# Reading an antibody interface on a RelE/ParE toxin

The target is a type II toxin-antitoxin system RelE/ParE family toxin from Micrococcaceae: MSYAVQLAPAAVRQLRKLPPDPRRRIQAAIELLAETPRAPGAKKLTGSSGDWRVRTGDYRIIYEIRDAQLIVLVVAMGHRRDIYQH

The starting binder is an antibody Fv: VH: QVQLQQSGPRLVRPSQTLSLTCAISGDSITNGRVDWSWIRQSPSRGLEWLGRTFYLGSWFNDYAVSVKSRITVNPDTSRNQFTLQLNSVTPEDTALYYCARGEQPTGGGMLIFDYWGQGTLVTVSS VL: QSALTQPASVSGSPGQSITISCTGTSSDGVNMDDVSWYQQHPDKAPKVLLYEVSKRPSGVSSRFSGSKSGNTASLTISGLQAEDQADYHCSSETYHEPAVFGGGTKLTVL

Folding the sequences together gives this model.
Amino acid sequence: MSYAVQLAPAAVRQLRKLPPDPRRRIQAAIELLAETPRAPGAKKLTGSSGDWRVRTGDYRIIYEIRDAQLIVLVVAMGHRRDIYQH
Amino acid sequence: QVQLQQSGPRLVRPSQTLSLTCAISGDSITNGRVDWSWIRQSPSRGLEWLGRTFYLGSWFNDYAVSVKSRITVNPDTSRNQFTLQLNSVTPEDTALYYCARGEQPTGGGMLIFDYWGQGTLVTVSS
Amino acid sequence: QSALTQPASVSGSPGQSITISCTGTSSDGVNMDDVSWYQQHPDKAPKVLLYEVSKRPSGVSSRFSGSKSGNTASLTISGLQAEDQADYHCSSETYHEPAVFGGGTKLTVL
């Protein structure tokens, strides 16, 4: 079953600031999350409200999975130095 | 100078689909620095953002929670326009509908709507 | 129950200053650090007056100023003029949506 991807306002701002190559990698990773929100390499973060993380290169995508609505809400993205979560 | 020109029917019967079109001149629908939104206004609810489409290497859509089960916003790059489709309308969908361009003036701030269409008053009635 | 609360109406006389408030609630996740204001004359689309709390787009009079204290943003119109009679809307983003609007304030110039 496919999920709809939504980008939180903060995540859209982060996406627009990225250079073209990282942006394409992140866009591809986001499209994969629509089909497989719990993809290989996805990590459920501890100490958060159930947020998840995937990596693509030196970049990370933080998202929520809302199974009842079939929504993946991307809440943040960026370089690992700028978006470290724990 | 950016102009947004709306078209579409002004009367829609309940349970039908409301469809509106917004034609863009002076900008491209694939401008990656902006998005293309629909906003409606009614006396009881004021201004309501309904949804958007935007292009960042692929097309993205976001919809307001209140309408997400019924709404579609579609870009048409060949005509440089975007459409609103709102399914299963009721009289509570009667409103003045605007299309608008959303931009972020500093690249890091909140979305502001700097260009608006002329507005289309859509009445949902038998 | 809007995520942003504005007074329904305010009034003032020409030459006076007036202030319109916009208050967010923490339960709705409204970003009160980044508030925009729109002016809307009858039968016209809204027009941006302020963004990022206090910044004016090119072409907007310096009579319009903005501020914020806690969860309340304020639009101040100084030197009130007859053409300032309009509806005023505040806007911000929430955790989920890029734009929510206050209920609007009707300004009457007496």

The site spans helices bearing Pro9, Val12, Arg13, Leu15, Arg16, Lys17 and Gln27, and strands bearing Val5, Leu7, Glu64, Leu73 and Val75. Unprefixed residues like these belong to the target. Binder residues are marked HC (heavy chain) or LC (light chain) and numbered sequentially along each chain. All structures and binding outcomes here are computed, and none has been tested experimentally.

## 1. LC 95 and 96

The start, our first running best, has no reliable pose from which to read contacts. How do LC p.Tyr95Lys and LC p.His96Tyr, in CDR-L3, affect affinity?

Predicted affinity rises sharply, and this mutant becomes the running best. LC Lys95 forms a salt bridge with Glu64 and lies against Val75, while LC Tyr96 rests on Leu73. Charge pairing beside nonpolar contact plausibly anchors the loop, though the credit cannot be divided.

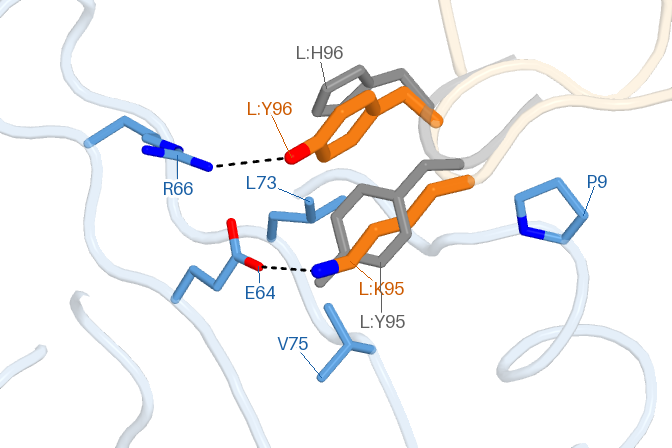
LC p.Tyr95Lys and LC p.His96Tyr, with old side chains gray, new ones orange, and target residues including Glu64, Leu73 and Val75 blue. Here and below, any dashes link polar atoms that lie close in one sampled model; some don't hold up in repeat predictions, and the text doesn't count them.

## 2. LC 93

In CDR-L3, LC Glu93 forms a salt bridge with Arg13. Does the LC p.Glu93Gln mutant hold on more tightly?

Seemingly not; its modelled grip loosens greatly. LC Gln93 settles against Pro9, and HC Gln104 also loses contact with Arg13. Glutamine is similar in size but neutral, so the charge probably matters.

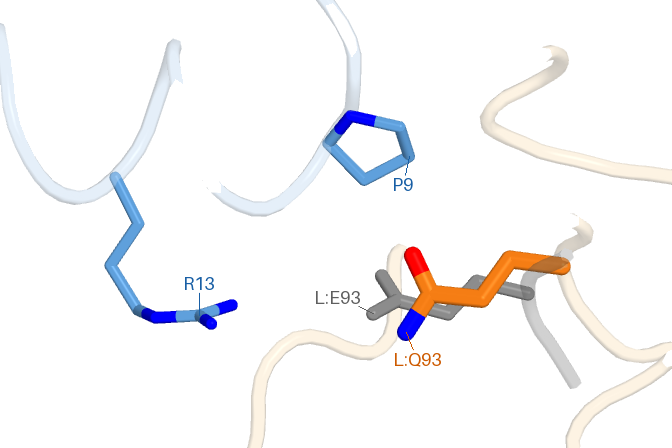
LC p.Glu93Gln with Pro9 and Arg13.

## 3. HC 54 and LC 94

HC Phe54 in CDR-H2 rests on Val12, and LC Thr94 in CDR-L3 grazes Pro9. Are HC p.Phe54Tyr and LC p.Thr94Val likely to make the binder stickier?

No, it is predicted to be far less sticky. No dependable pose emerges. An added hydroxyl near nonpolar Val12 may be costly, but either change could be responsible.

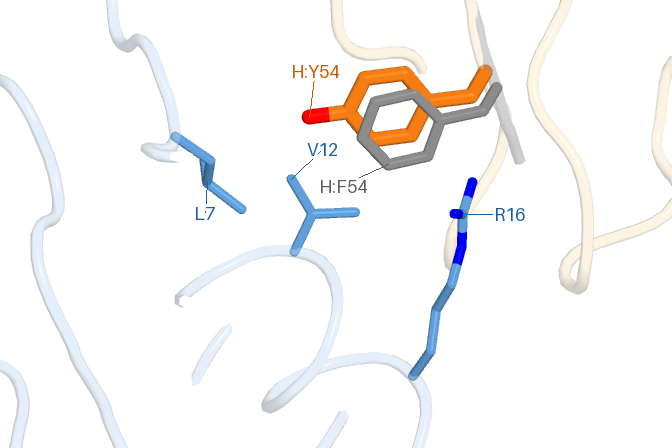
HC p.Phe54Tyr with Leu7, Val12 and Arg16.

## 4. HC 34 and 58

HC Val34 in CDR-H1 makes a backbone hydrogen bond to Arg16, while HC Ser58 in CDR-H2 brushes Gln27 and Glu31. Do HC p.Val34Asp and HC p.Ser58Asp give a stronger binder?

No, it is predicted to bind about as well, and neither change is kept. HC Asp34 only skims Arg16, and HC Asp58 sits near the similarly charged Glu31. A new contact between LC Tyr96 and Arg66 may offset these drawbacks.

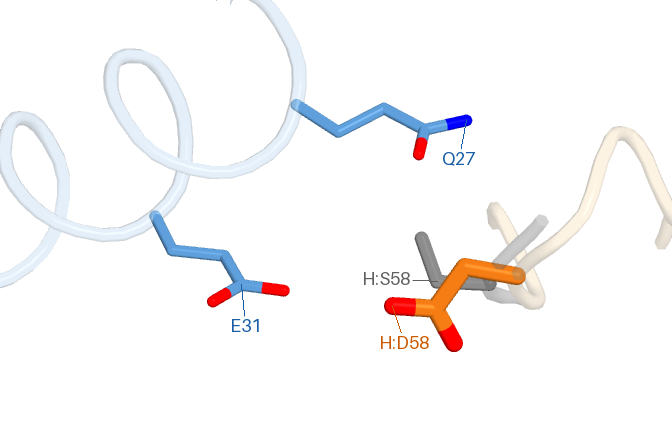
HC p.Ser58Asp with Gln27 and Glu31.

## 5. HC 56 and LC 97

HC Leu56 in CDR-H2 lies against Leu15 and Arg16, with a backbone hydrogen bond to Gln27. LC Glu97 in CDR-L3 grazes Pro9. Would HC p.Leu56Glu with LC p.Glu97Leu be a gain or a loss for binding?

A large predicted loss. The pose becomes uncertain, perhaps because a charged group replaces a nonpolar contact with Leu15, although the LC change may contribute.

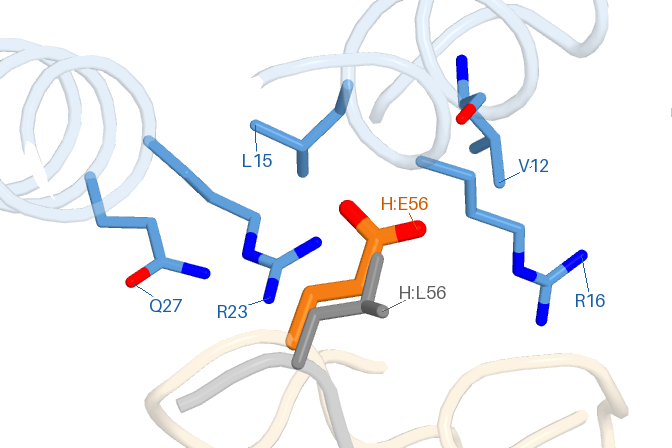
HC p.Leu56Glu, overlaid on the earlier pose, with Leu15, Arg16 and Gln27.

## 6. HC 109 and LC 95

HC Gly109 in CDR-H3 just reaches Arg13, while LC Lys95 pairs with Glu64 and contacts Val75. Would HC p.Gly109Arg with LC p.Lys95Leu bind more weakly than the running best, or more strongly?

Much more weakly, by prediction, and with no settled pose. Leucine cannot form the Glu64 salt bridge, and arginine may repel Arg13.

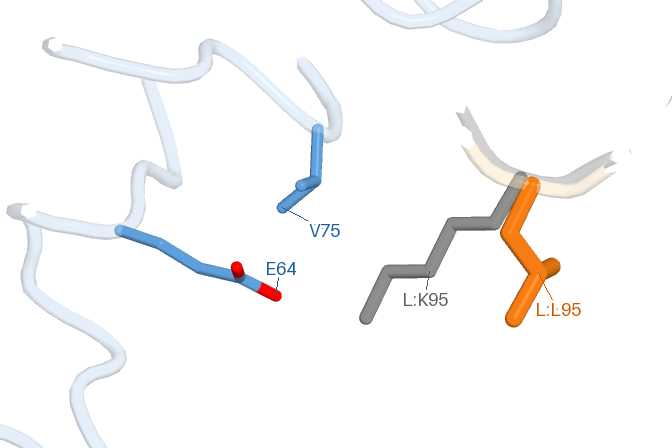
LC p.Lys95Leu, overlaid on the earlier pose, with Glu64 and Val75.

## 7. HC 109 and LC 95

HC Gly109 still borders Arg13, and LC Lys95 still pairs with Glu64. What do HC p.Gly109Tyr and LC p.Lys95Ile do to affinity?

Computed affinity falls steeply, and again no trustworthy pose appears. Losing the lysine is a plausible cause shared with mutant 6, but both also replace a glycine with something bulky.

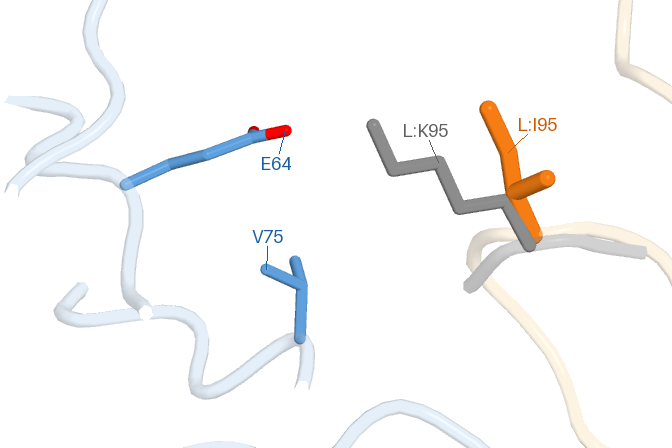
LC p.Lys95Ile, overlaid on the earlier pose, with Glu64 and Val75.

## 8. HC 108

HC Gly108 in CDR-H3 lightly touches Arg13. Does the HC p.Gly108Asp mutant hold the target more tightly?

Seemingly yes: predicted binding improves, and the change joins the running best. HC Asp108 forms a salt bridge with Lys17, and framework HC Asp62 gains contact with Leu7. An acid likely suits this positively charged stretch of helix.

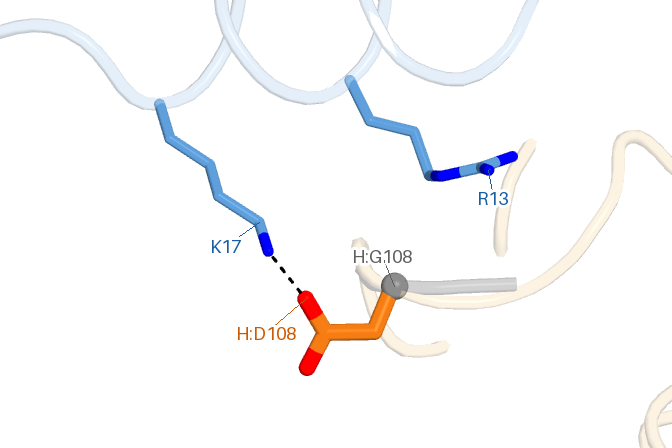
HC p.Gly108Asp with Arg13 and Lys17.

## 9. HC 32 and 35

In CDR-H1, HC Gly32 makes a backbone hydrogen bond to Arg16, which HC Asp35 brushes. Are HC p.Gly32Trp and HC p.Asp35Trp likely to make the binder stickier?

No, it is expected to be much less sticky. The pose is unresolved, but the large rings may crowd Arg16, which also loses a neighbouring negative charge.

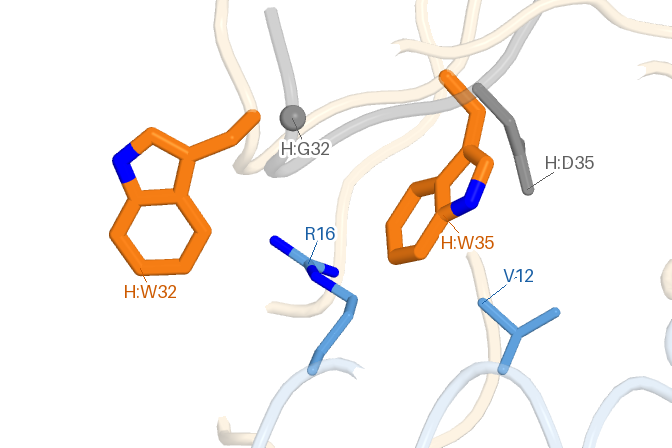
HC p.Gly32Trp and HC p.Asp35Trp with Val12 and Arg16.

## 10. HC 54 and 60

In CDR-H2, HC Phe54 contacts Val12, and HC Phe60 covers Leu7 and Leu15. Do HC p.Phe54Leu and HC p.Phe60Tyr make a stronger binder?

Yes, it is modelled as stronger, and both changes carry forward. HC Leu54 keeps the Val12 contact. HC Tyr60 retains the old ring's partners, reaches Val5 and hydrogen-bonds to Gln27. Its hydroxyl plausibly suits the polar rim of this greasy patch, though neither change is tested alone.

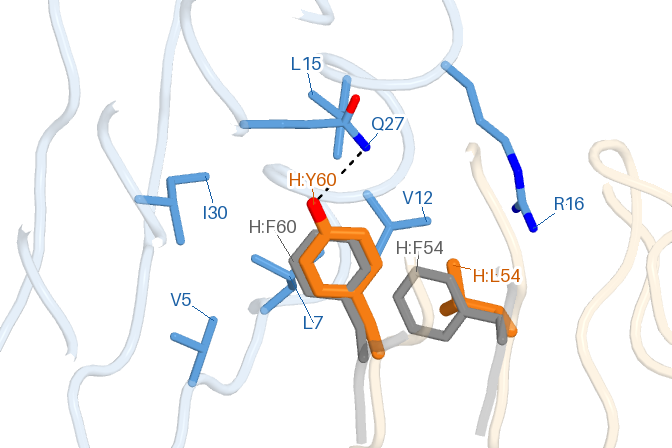
HC p.Phe54Leu and HC p.Phe60Tyr with Val5, Leu7, Val12, Leu15 and Gln27.

## 11. HC 33 and LC 98

HC Arg33 in CDR-H1 skims Arg16, and LC Pro98 in CDR-L3 sits against Pro9. Would HC p.Arg33Trp with LC p.Pro98Leu be a gain or a loss?

A large computed loss. HC Trp33 stays peripheral and LC Leu98 only grazes Pro9, although HC Lys68 gains a hydrogen bond to Gln6. Proline's fit and rigidity may be missed, but tryptophan could share the blame.

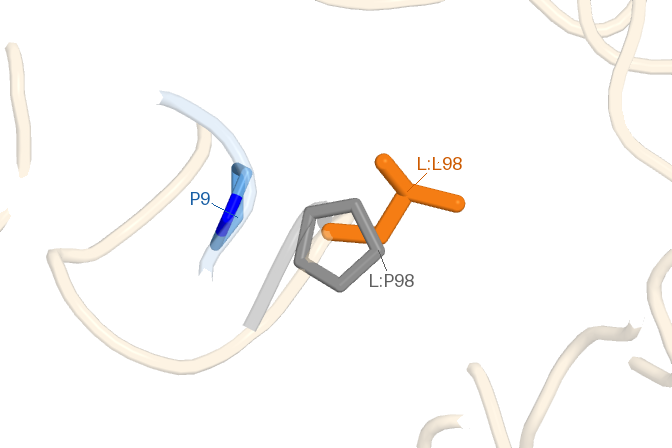
LC p.Pro98Leu with Pro9.

## 12. HC 54

HC Leu54 rests on Val12. Would the HC p.Leu54Tyr mutant be weaker than the running best, or stronger?

Weaker, the prediction says. HC Tyr54 touches Leu7 as well as Val12, but HC Tyr60 loses Val5 and HC Asp62 loses Gln6. The larger, hydroxyl-bearing side chain seems to disturb its neighbours, which would also fit mutant 3.

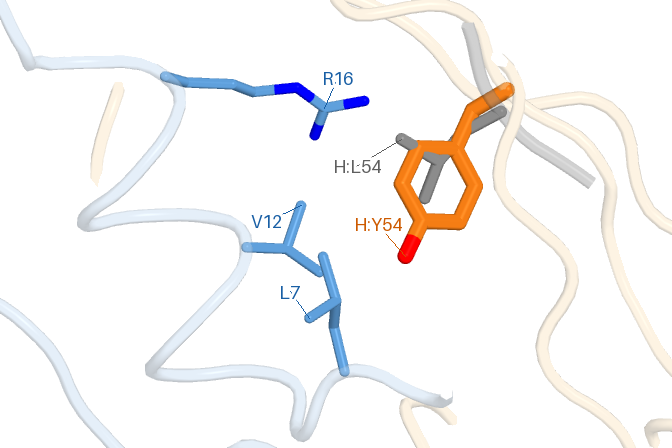
HC p.Leu54Tyr with Leu7, Val12 and Arg16.

## 13. HC 35 and 56

In the running best, HC Asp35 now forms a salt bridge with Arg16, while HC Leu56 contacts Leu15, Arg16 and Gln27. How do HC p.Asp35Tyr and HC p.Leu56Asp affect affinity?

Predicted affinity drops sharply, leaving no reliable pose. Losing the salt bridge could explain this, as could placing an acid beside Leu15, as in mutant 5.

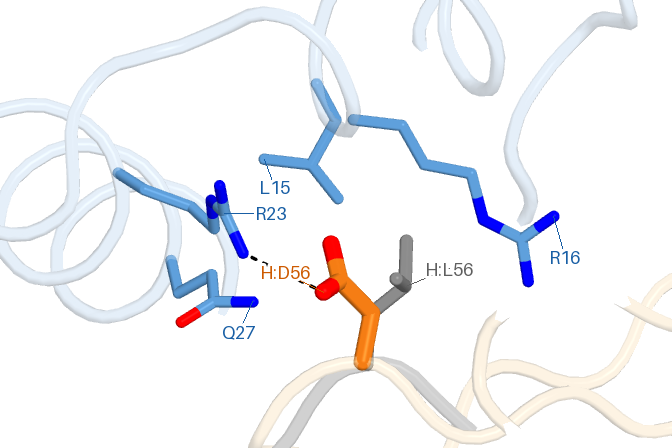
HC p.Leu56Asp with Leu15, Arg16, Arg23 and Gln27.

## 14. LC 93 and 97

LC Glu93 pairs with Arg13 and leans on Pro9, which LC Glu97 grazes. Do LC p.Glu93Asp and LC p.Glu97Leu tighten the hold?

Seemingly not; the modelled grip loosens. LC Asp93 keeps the salt bridge but loses Pro9, while LC Leu97 remains marginal. Glutamate's extra length may help, though the paired change leaves doubt.

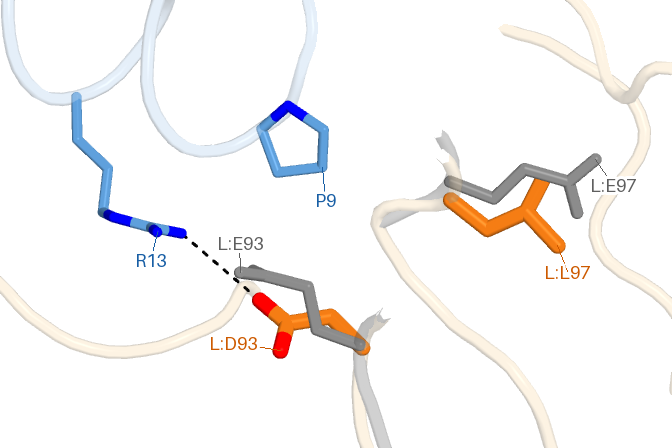
LC p.Glu93Asp and LC p.Glu97Leu with Pro9 and Arg13.

## 15. HC 109 and LC 93

Arg13 now has a backbone hydrogen bond with HC Gly109, besides its salt bridge with LC Glu93. Are HC p.Gly109Glu and LC p.Glu93Ile likely to make the binder stickier?

No, it is predicted to be far less sticky. HC Glu109 lies against Pro9, Ala10 and Arg13, and LC Ile93 touches Pro9, but neither forms a salt bridge. HC Asp108 also loses Lys17, and HC Gln104 loses Arg13. Added packing apparently cannot replace the charge pairs.

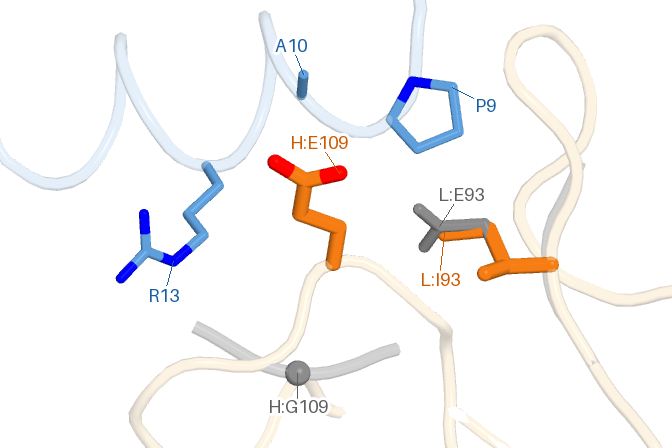
HC p.Gly109Glu and LC p.Glu93Ile with Pro9, Ala10 and Arg13, the old binder overlaid on the new pose.

## 16. HC 103 and LC 96

HC Glu103 in CDR-H3 has no lasting target contact, whereas LC Tyr96 hydrogen-bonds to Glu64 and rests on Leu73. Do HC p.Glu103Gly and LC p.Tyr96His give a stronger binder?

No, it is modelled as much weaker. Neither new residue engages the target steadily, the pose shifts, and HC Tyr60 loses Leu15 and Gln27. LC Tyr96 may help orient the binder, although glycine could also loosen CDR-H3.

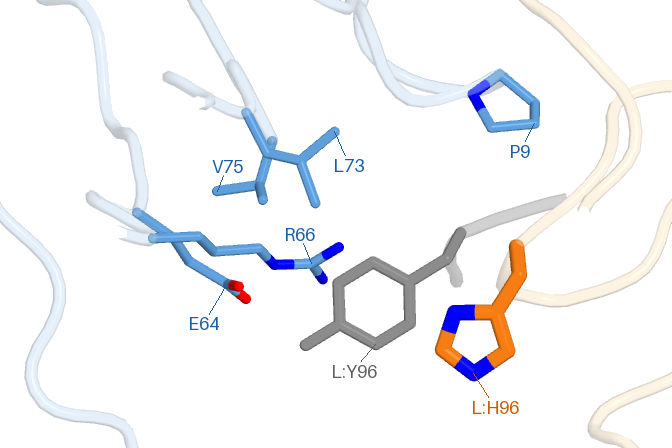
LC p.Tyr96His with Glu64, Arg66 and Leu73.

## 17. HC 33 and 109

HC Arg33 brushes Arg16, and HC Gly109 makes its backbone hydrogen bond to Arg13. Would HC p.Arg33Tyr with HC p.Gly109Ser be a gain or a loss?

Neither, by prediction, so the running best stands. HC Tyr33 grazes Arg16, and HC Ser109 only skims Arg13, suggesting that this backbone bond is dispensable.

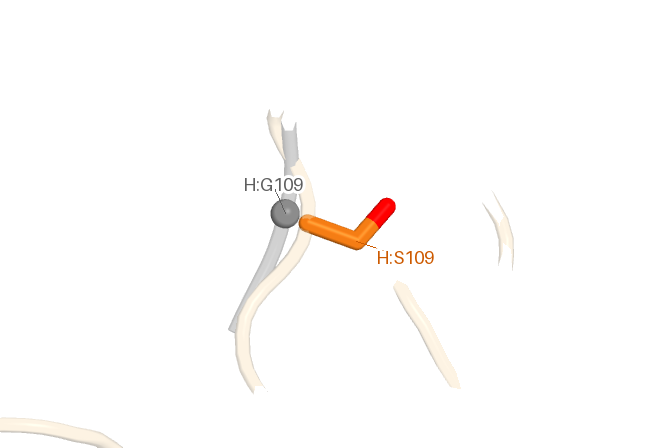
HC p.Gly109Ser, with no target residue near enough to draw.

## 18. HC 35 and 58

HC Asp35 pairs with Arg16, while HC Ser58 just reaches Gln27 and Glu31. Would HC p.Asp35Ser with HC p.Ser58Tyr be weaker than the running best, or stronger?

It is expected to be much weaker. HC Ser35 loses steady contact, while HC Tyr58 lies against Arg23, Arg24 and Gln27. Some contacts form elsewhere, but HC Val34 loses its bond to Arg16, HC Leu56 its bond to Gln27, and HC Leu54 its hold on Val12. The missing acid, the added ring or both may unseat these loops.

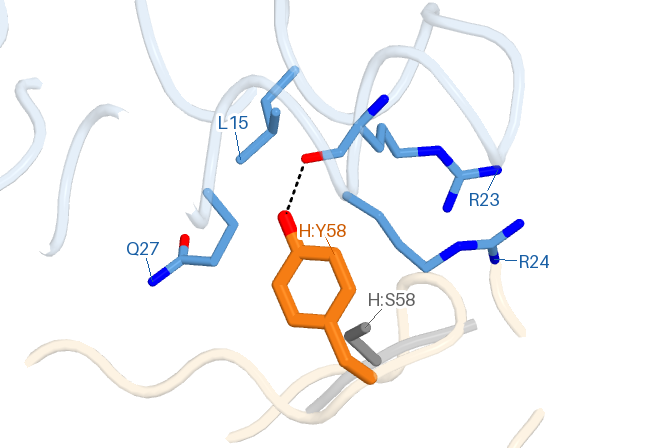
HC p.Ser58Tyr with Arg23, Arg24 and Gln27, the old binder overlaid on the new pose.

## What the target wants

The best design overall is mutant 10, predicted to bind far better than the start. It carries LC p.Tyr95Lys, LC p.His96Tyr, HC p.Gly108Asp, HC p.Phe54Leu and HC p.Phe60Tyr.

Its sequence is: VH: QVQLQQSGPRLVRPSQTLSLTCAISGDSITNGRVDWSWIRQSPSRGLEWLGRTLYLGSWYNDYAVSVKSRITVNPDTSRNQFTLQLNSVTPEDTALYYCARGEQPTGDGMLIFDYWGQGTLVTVSS VL: QSALTQPASVSGSPGQSITISCTGTSSDGVNMDDVSWYQQHPDKAPKVLLYEVSKRPSGVSSRFSGSKSGNTASLTISGLQAEDQADYHCSSETKYEPAVFGGGTKLTVL

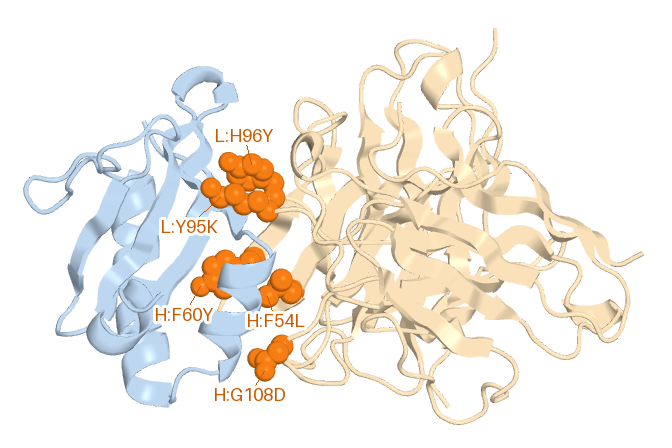
The final complex, with the target pale blue, the binder pale orange and side chains that differ from the start as orange spheres.

The predictions favor acids facing the basic helix: LC Glu93 for Arg13, HC Asp108 for Lys17 and HC Asp35 for Arg16. Single changes support the first two, while the third rests on paired changes. Arg16 is also held by HC Gln104 and the backbone of HC Gly32 and HC Val34.

At the nonpolar patch, they favor HC Leu54 on Val12, HC Leu56 on Leu15, and HC Tyr60 across Val5, Leu7 and Leu15, with a hydrogen bond to Gln27. HC Arg52 and HC Asp62 bond to the backbone of Leu7. On the strands around Glu64, LC Lys95 and LC Tyr96 combine polar tips with nonpolar contact, while LC Pro98 fits against Pro9 in the helix.

The predictions argue against removing the paired charges and against tyrosine at HC 54. Less certainly, because the changes come in pairs, they also disfavor acids at HC 56, bulky rings at HC 32 and 35, and replacing LC Tyr96 or LC Pro98.